# Side-chain replacements in a minibinder against an Hsp90 ATPase activator homologue

The target is the Activator of Hsp90 ATPase homologue 1/2-like C-terminal domain-containing protein from Inquilinus.

Target sequence: MTAVSPVRASITVDVPPDRAFETFTGELGRWWPLAYTYAGAELDTAVIEPRAGGLWFERDRAGRETAWGEIRAWEPPSRLVLSFAVGADRQPEPEARASEVEIRFLPGGSGTRIELEHRDFERHGDGAGKLRDGMASPQGWALILADFARYLRG

Starting binder, 63 residues: GDFSEFFKSLGLTPKNLKNPRFSAQAFYYFLEYVVGIEDPDSLSEEEREKYFKEFLEFVKALQ

Predicted structure:
Amino acid sequence: MTAVSPVRASITVDVPPDRAFETFTGELGRWWPLAYTYAGAELDTAVIEPRAGGLWFERDRAGRETAWGEIRAWEPPSRLVLSFAVGADRQPEPEARASEVEIRFLPGGSGTRIELEHRDFERHGDGAGKLRDGMASPQGWALILADFARYLRG
Amino acid sequence: GDFSEFFKSLGLTPKNLKNPRFSAQAFYYFLEYVVGIEDPDSLSEEEREKYFKEFLEFVKALQ
Repeated sequence: MTAVSPVRASITVDVPPDRAFETFTGELGRWWPLAYTYAGAELDTAVIEPRAGGLWFERDRAGRETAWGEIRAWEPPSRLVLSFAVGADRQPEPEARASEVEIRFLPGGSGTRIELEHRDFERHGDGAGKLRDGMASPQGWALILADFARYLRG
Repeated sequence: GDFSEFFKSLGLTPKNLKNPRFSAQAFYYFLEYVVGIEDPDSLSEEEREKYFKEFLEFVKALQ
């Protein structure tokens, strides 16, 4: 298994950490890019369950739920850790193959700096490097975080 | 990266564009990343109509 470097991304938003955390987690289905869902245009909602041991998942208009992973740490308003059980082929994977996403909500002035680290890509096995490179690209986490920032402005 | 491949992986099709949220997100990505507009919300109605026609042609080219 070849080591795969983590992806780091960050943004600053003009709301306090408790509001950033609440909007990020409680309104996931309203801001998460449809491009990064299994359902796409048929998405009904997406959810982060507010507890360690919960799931984050999507639900389509037919009521089908597809898990994205588990909540590994739930520490409002400052820290969230998720497993990322989505493979390079865009198929759901078991938790044993999941990488990990840590998101920190750090105070800064009257706003929040959101720092994201996606690590342990090698757990995905074959294709881990391609998945990592996609998430590192301008179309990956940077685009996702930009969509969140846009949602907060509107 | 080349945003053309991103839009293809999105499933950017006429059927999916019937969904207003999908259409709005995809159009916003087109404005920011293909046209290069820093603040799409600042566009006039006339400019937005012009770019939306270009966006639809872009979608056809991806099929």

Every structure and binding outcome here comes from computation, not from experiment.

## Round 1: G1L and Q25F

The binder's Gly1 grazes target Gln139, while Gln25, in helix 3, hydrogen-bonds to the backbone of target Leu34. Replacing both is computed to be strongly unfavorable, and no reliable pose emerges. Phenylalanine cannot make that hydrogen bond, which may matter, though the two replacements are not separated.

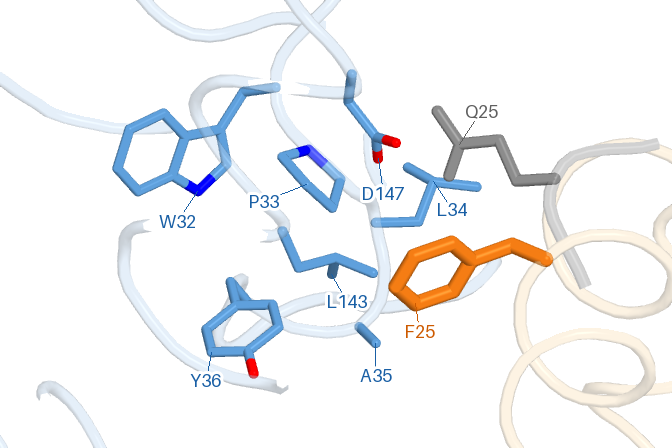
Q25F near target Pro33, Leu34 and Ala35, with the old side chain gray, the new one orange and target residues blue. Throughout, dashed lines are the polar contacts of just the one model drawn; the discussion ignores those that don't recur across predictions.

## Round 2: G1Y, L10I and N19F

Besides Gly1, this round changes helix 1's Leu10, which rests on target Ala35, and the loop residue Asn19, which hydrogen-bonds to the target's Ala41 backbone. The variant comes out behind in the prediction, with its placement uncertain. Losing the Asn19 amide is one possible cause.

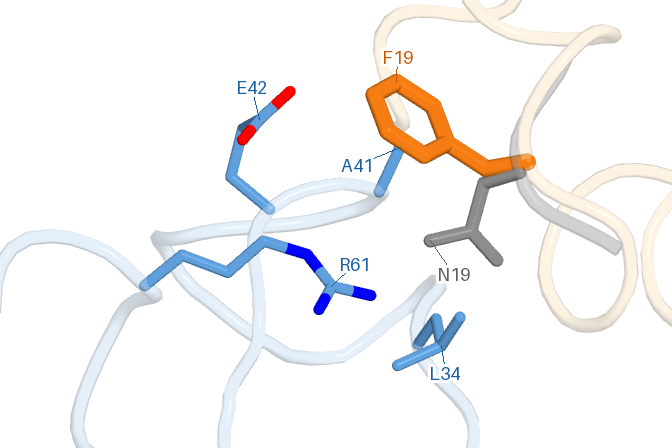
N19F beside target Ala41, Glu42 and Arg61.

## Round 3: N19S and Y29R

Asn19 bonds to target Ala41, and Tyr29, in helix 3, lies against target Leu143 and Asp147, hydrogen-bonding to the latter. The calculation heavily disfavors this pair and finds no dependable pose. Disturbing two separate anchors at once may be too much.

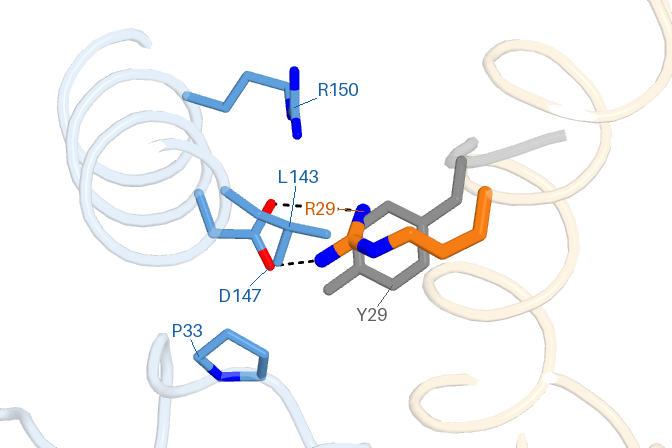
Y29R with target Leu143, Asp147 and Arg150.

## Round 4: L10Y and Q25E

In the baseline, still the starting binder, Leu10 touches target Ala35 and Gln25 bonds to the target's Leu34 backbone. These replacements are predicted to stabilize the complex, and both enter the baseline.

Tyr10 keeps the Ala35 contact. Glu25 sits against target Pro33 and Leu34 and hydrogen-bonds to the backbone of both Leu34 and Ala35. A carboxylate suits exposed backbone NH groups, which may outweigh the like charge of nearby target Asp147, although Tyr10 could also contribute.

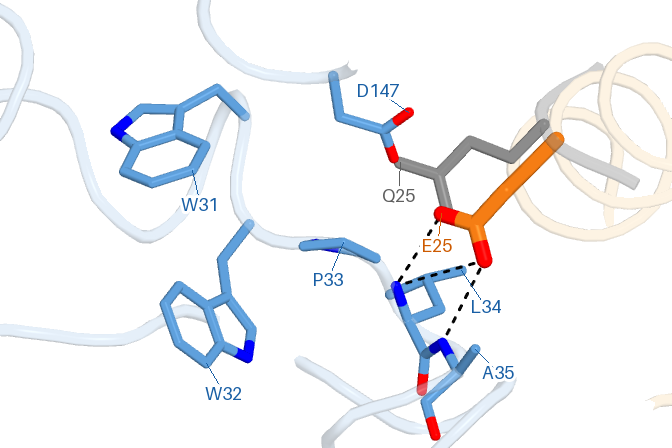
Q25E with target Pro33, Leu34, Ala35 and Asp147.

## Round 5: Y29N

Tyr29 provides both packing on target Leu143 and a hydrogen bond to Asp147. Asparagine here is expected to reduce affinity sharply. The binder shifts, and Asn29 only brushes Leu143, apparently too short to do either of the tyrosine's jobs.

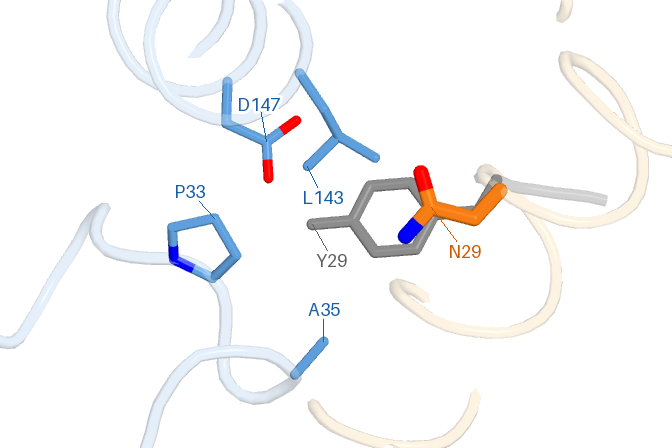
Y29N near target Leu143 and Asp147.

## Round 6: F6Y, R21K and E25F

Phe6, in helix 1, contacts target Ala35, Gln139 and Leu143. Arg21, in helix 3, touches target Leu34 and hydrogen-bonds to the backbone of Gly29 and Trp32, while Glu25 bonds to the Leu34 and Ala35 backbone.

The combination falls far behind in the prediction and has no trustworthy pose. Lysine lacks arginine's forked hydrogen-bonding head and phenylalanine has no polar group, so disrupted backbone recognition is a plausible explanation.

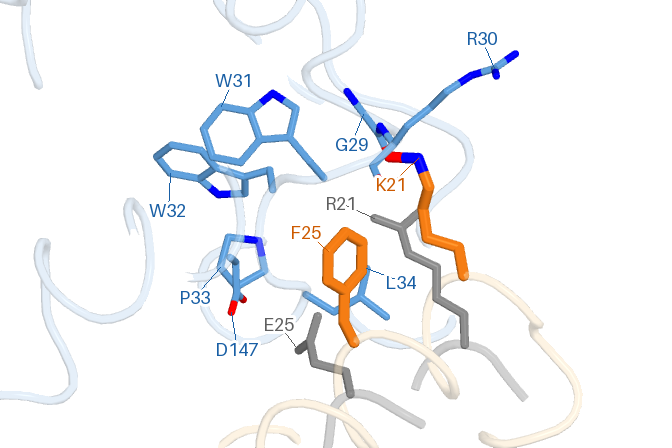
R21K and E25F near target Gly29, Trp32, Pro33 and Leu34.

## Round 7: D2Y, Y10W and R21S

Asp2 has no lasting contact with the target, Tyr10 leans on target Ala35, and Arg21 reaches the target backbone at Gly29 and Trp32. This set is predicted to destabilize the complex greatly, leaving the binding mode unresolved. Serine is probably too short to reach that backbone, but the other replacements may share the blame.

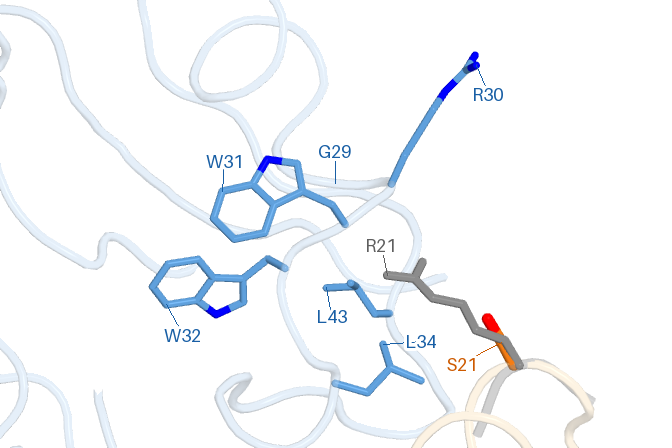
R21S laid onto the earlier design's pose, near target Gly29, Trp32 and Leu34.

## Round 8: Y28R and Y33F

On helix 3, Tyr28 lies against target Arg150 and Tyr33 against target Leu143. The calculation favors the double replacement, which becomes the baseline.

Arg28 forms a salt bridge with target Asp147 and still packs against Arg150 despite their shared charge. Phe33 touches Gln139 as well as Leu143. Either the charge pairing or the wider packing could account for the gain.

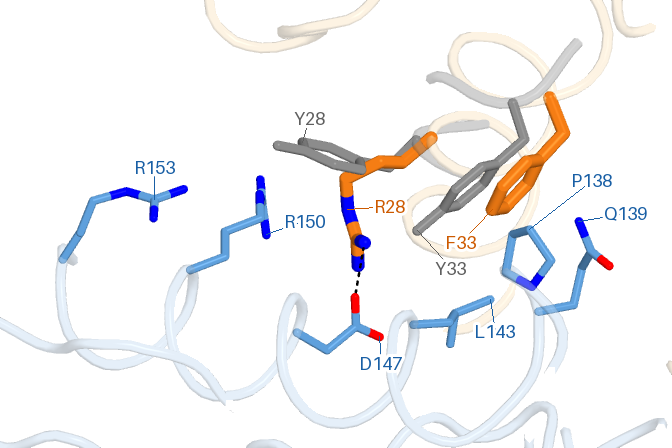
Y28R and Y33F with target Gln139, Leu143, Asp147 and Arg150.

## Round 9: F3T

Phe3, at the start of helix 1, rests on target Gln139. Threonine comes out ahead in the prediction and is carried forward. Thr3 hardly meets Gln139, but the binder's Phe33 now also reaches target Pro138. Removing the bulky ring may let that part of the interface settle closer.

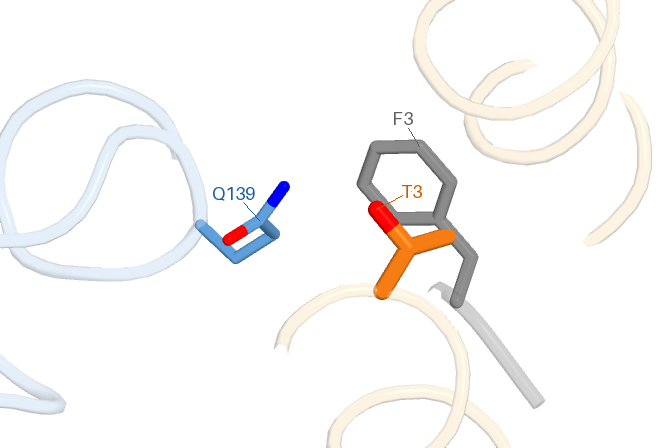
F3T beside target Gln139.

## Round 10: R28Y and F33M

Arg28 pairs with target Asp147 and touches Arg150, while Phe33 covers target Pro138, Gln139 and Leu143. The change is computed to be highly unfavorable, without a credible pose. It removes a salt bridge and swaps a rigid ring for a flexible chain, and either could be costly.

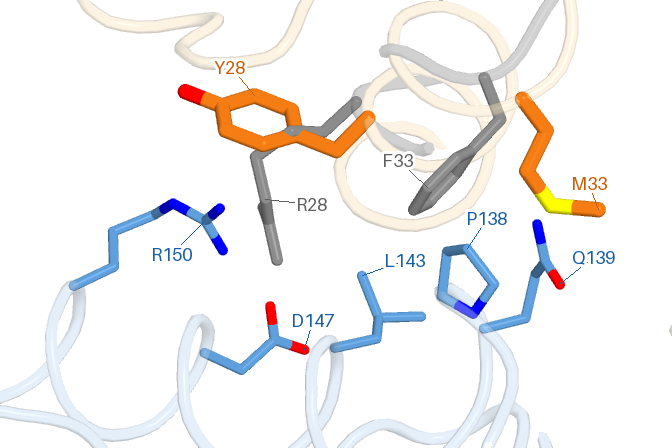
R28Y and F33M near target Pro138, Gln139, Leu143, Asp147 and Arg150.

## Round 11: N19R

Asn19 touches target Ala41 and hydrogen-bonds to its backbone. Arginine is disfavored by the calculation. It keeps the Ala41 packing and gains a salt bridge with target Glu42, but gives up the backbone bond and presses against the positive target Arg61. The new ion pair seems insufficient compensation.

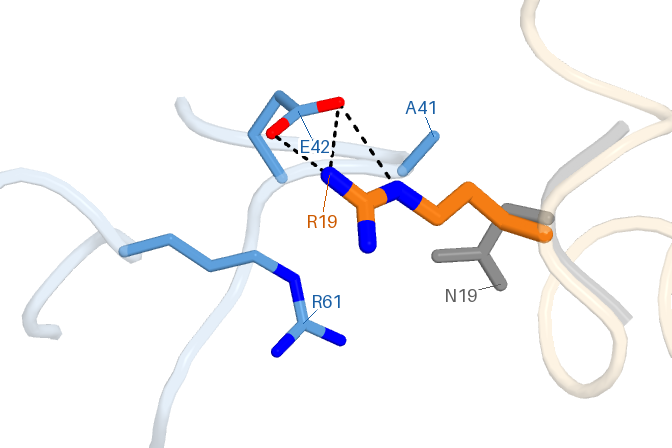
N19R with target Ala41, Glu42 and Arg61.

## Round 12: R21H

Arg21 combines packing on target Leu34 with hydrogen bonds to the Gly29 and Trp32 backbone. The replacement is predicted to destabilize the complex. His21 retains only the packing, which suggests that arginine's reach and hydrogen bonding matter here, consistent with the lysine and serine variants.

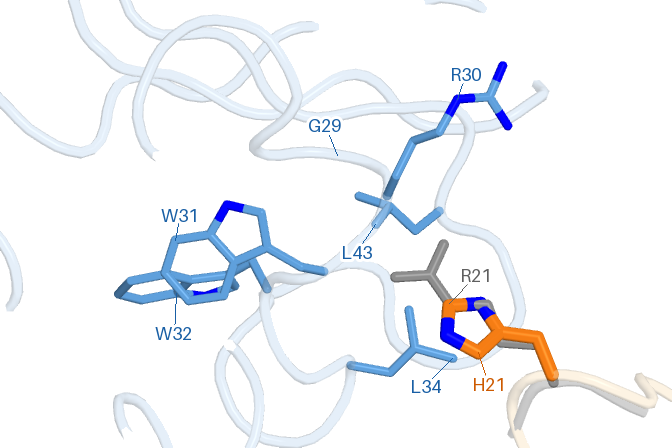
R21H near target Gly29, Trp32 and Leu34.

## Round 13: D2L and R28K

Asp2 makes no persistent target contact, and Arg28 bridges to target Asp147 alongside Arg150. Together the replacements are expected to reduce affinity. Leu2 also stays clear of the target and Lys28 keeps the same partners as arginine, so the contacts do not explain the loss.

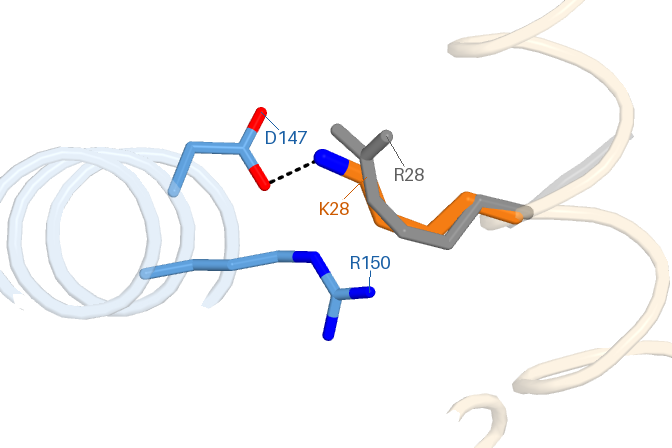
R28K with target Asp147 and Arg150.

## Round 14: Y29R

Tyr29, which packs on target Leu143 and bonds to Asp147, is changed to arginine again, this time alone. The result is computed to be unfavorable.

Arg29 touches Leu143 and forms a salt bridge with Asp147, but sits near the positive target Arg150. Meanwhile the binder's Arg28 loses its bridge to Asp147, its Asp41 loses one to Arg150, and its Phe6 leaves Leu143. The neighboring arginines probably compete for the same carboxylate.

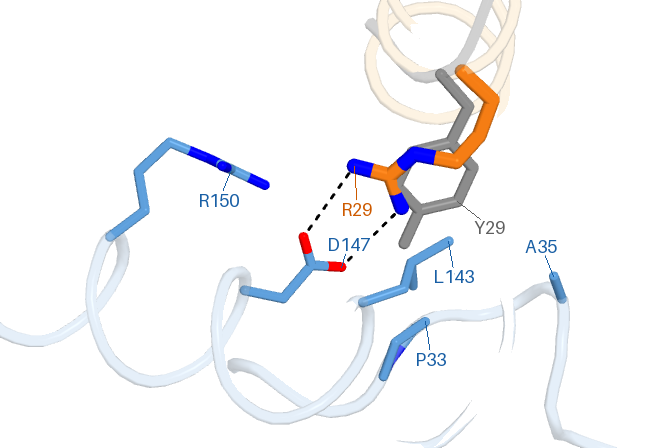
Y29R among target Leu143, Asp147 and Arg150.

## Round 15: Y10I and S42A

Tyr10 contacts target Ala35, whereas the binder's loop residue Ser42 has no regular target partner. The prediction is essentially unchanged, and the baseline stays. Ile10 still touches Ala35, though Phe6 no longer does, and Ala42 makes no steady contact. Position 10 appears not to require an aromatic ring.

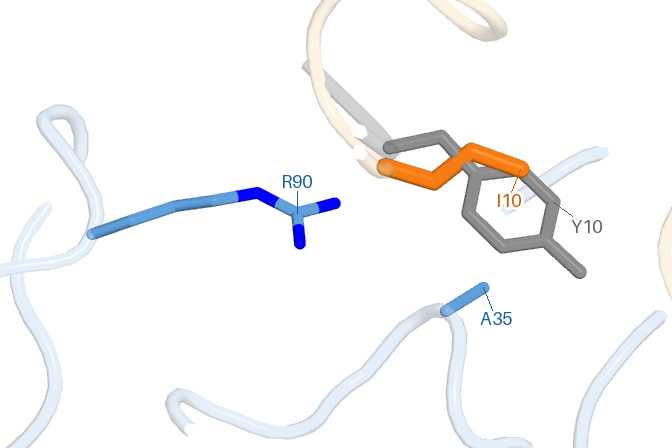
Y10I near target Ala35 and Arg90.

## Round 16: F6W, K18E and E32M

Phe6 sits against target Ala35, Gln139 and Leu143, while neither Lys18 in helix 2 nor Glu32 in helix 3 consistently touches the target. This trio is expected to enhance affinity and joins the baseline.

Trp6 keeps the same partners with a larger ring, Met32 adds packing on Leu143, and Glu18 stays out of contact. The binder's Ser9 also gains a backbone hydrogen bond with target Arg90. Fuller nonpolar coverage of Leu143 is a reasonable explanation, but no replacement is tested alone.

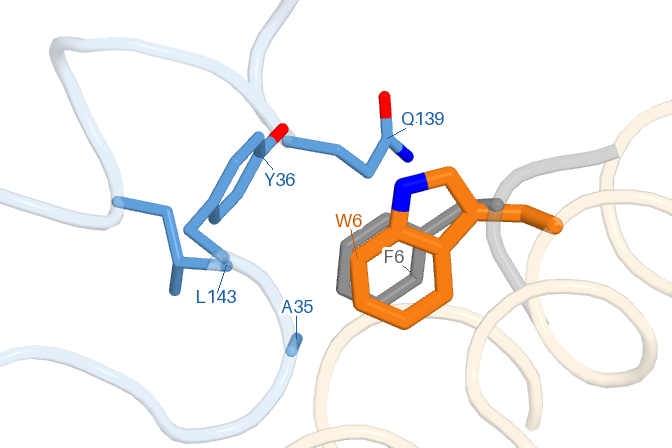
F6W with target Ala35, Gln139 and Leu143.

## What the target wants from a binder

The best design carries F3T, F6W, L10Y, K18E, Q25E, Y28R, E32M and Y33F, and comes out far ahead of the start in the prediction, with a confidently modelled interface.

Final sequence: GDTSEWFKSYGLTPKNLENPRFSAEAFRYFLMFVVGIEDPDSLSEEEREKYFKEFLEFVKALQ

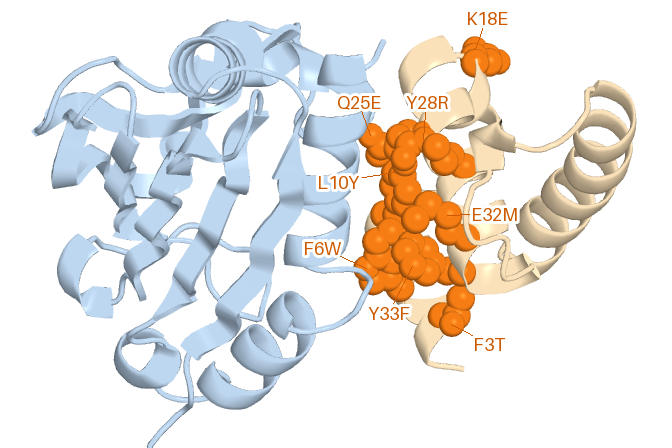
The whole final complex, with the target pale blue, the binder pale orange and side chains that differ from the start as orange spheres.

The predictions favor polar side chains that can reach the target's exposed backbone: binder Arg21 for Gly29 and Trp32, Glu25 for Leu34 and Ala35, and Asn19 for Ala41. Binder Asn16 and Phe22, never varied, add packing around target Ala41.

Around target Leu143, they favor large, mostly nonpolar side chains, here Trp6, Tyr29, Met32 and Phe33. Tyr29 is especially well suited because it also hydrogen-bonds to Asp147. Tyrosine or isoleucine at position 10 serves to cover target Ala35, and the smaller threonine is preferred to phenylalanine at position 3.

At the target's charged pair, the favored arrangement has binder Arg28 facing Asp147 and binder Asp41 facing Arg150. The calculations argue against shortening positions 21 or 29, and both variants with phenylalanine at 25 fare poorly. They also discourage arginine at 19 or 29, where a new salt bridge comes with a nearby like charge and the loss of existing bonds.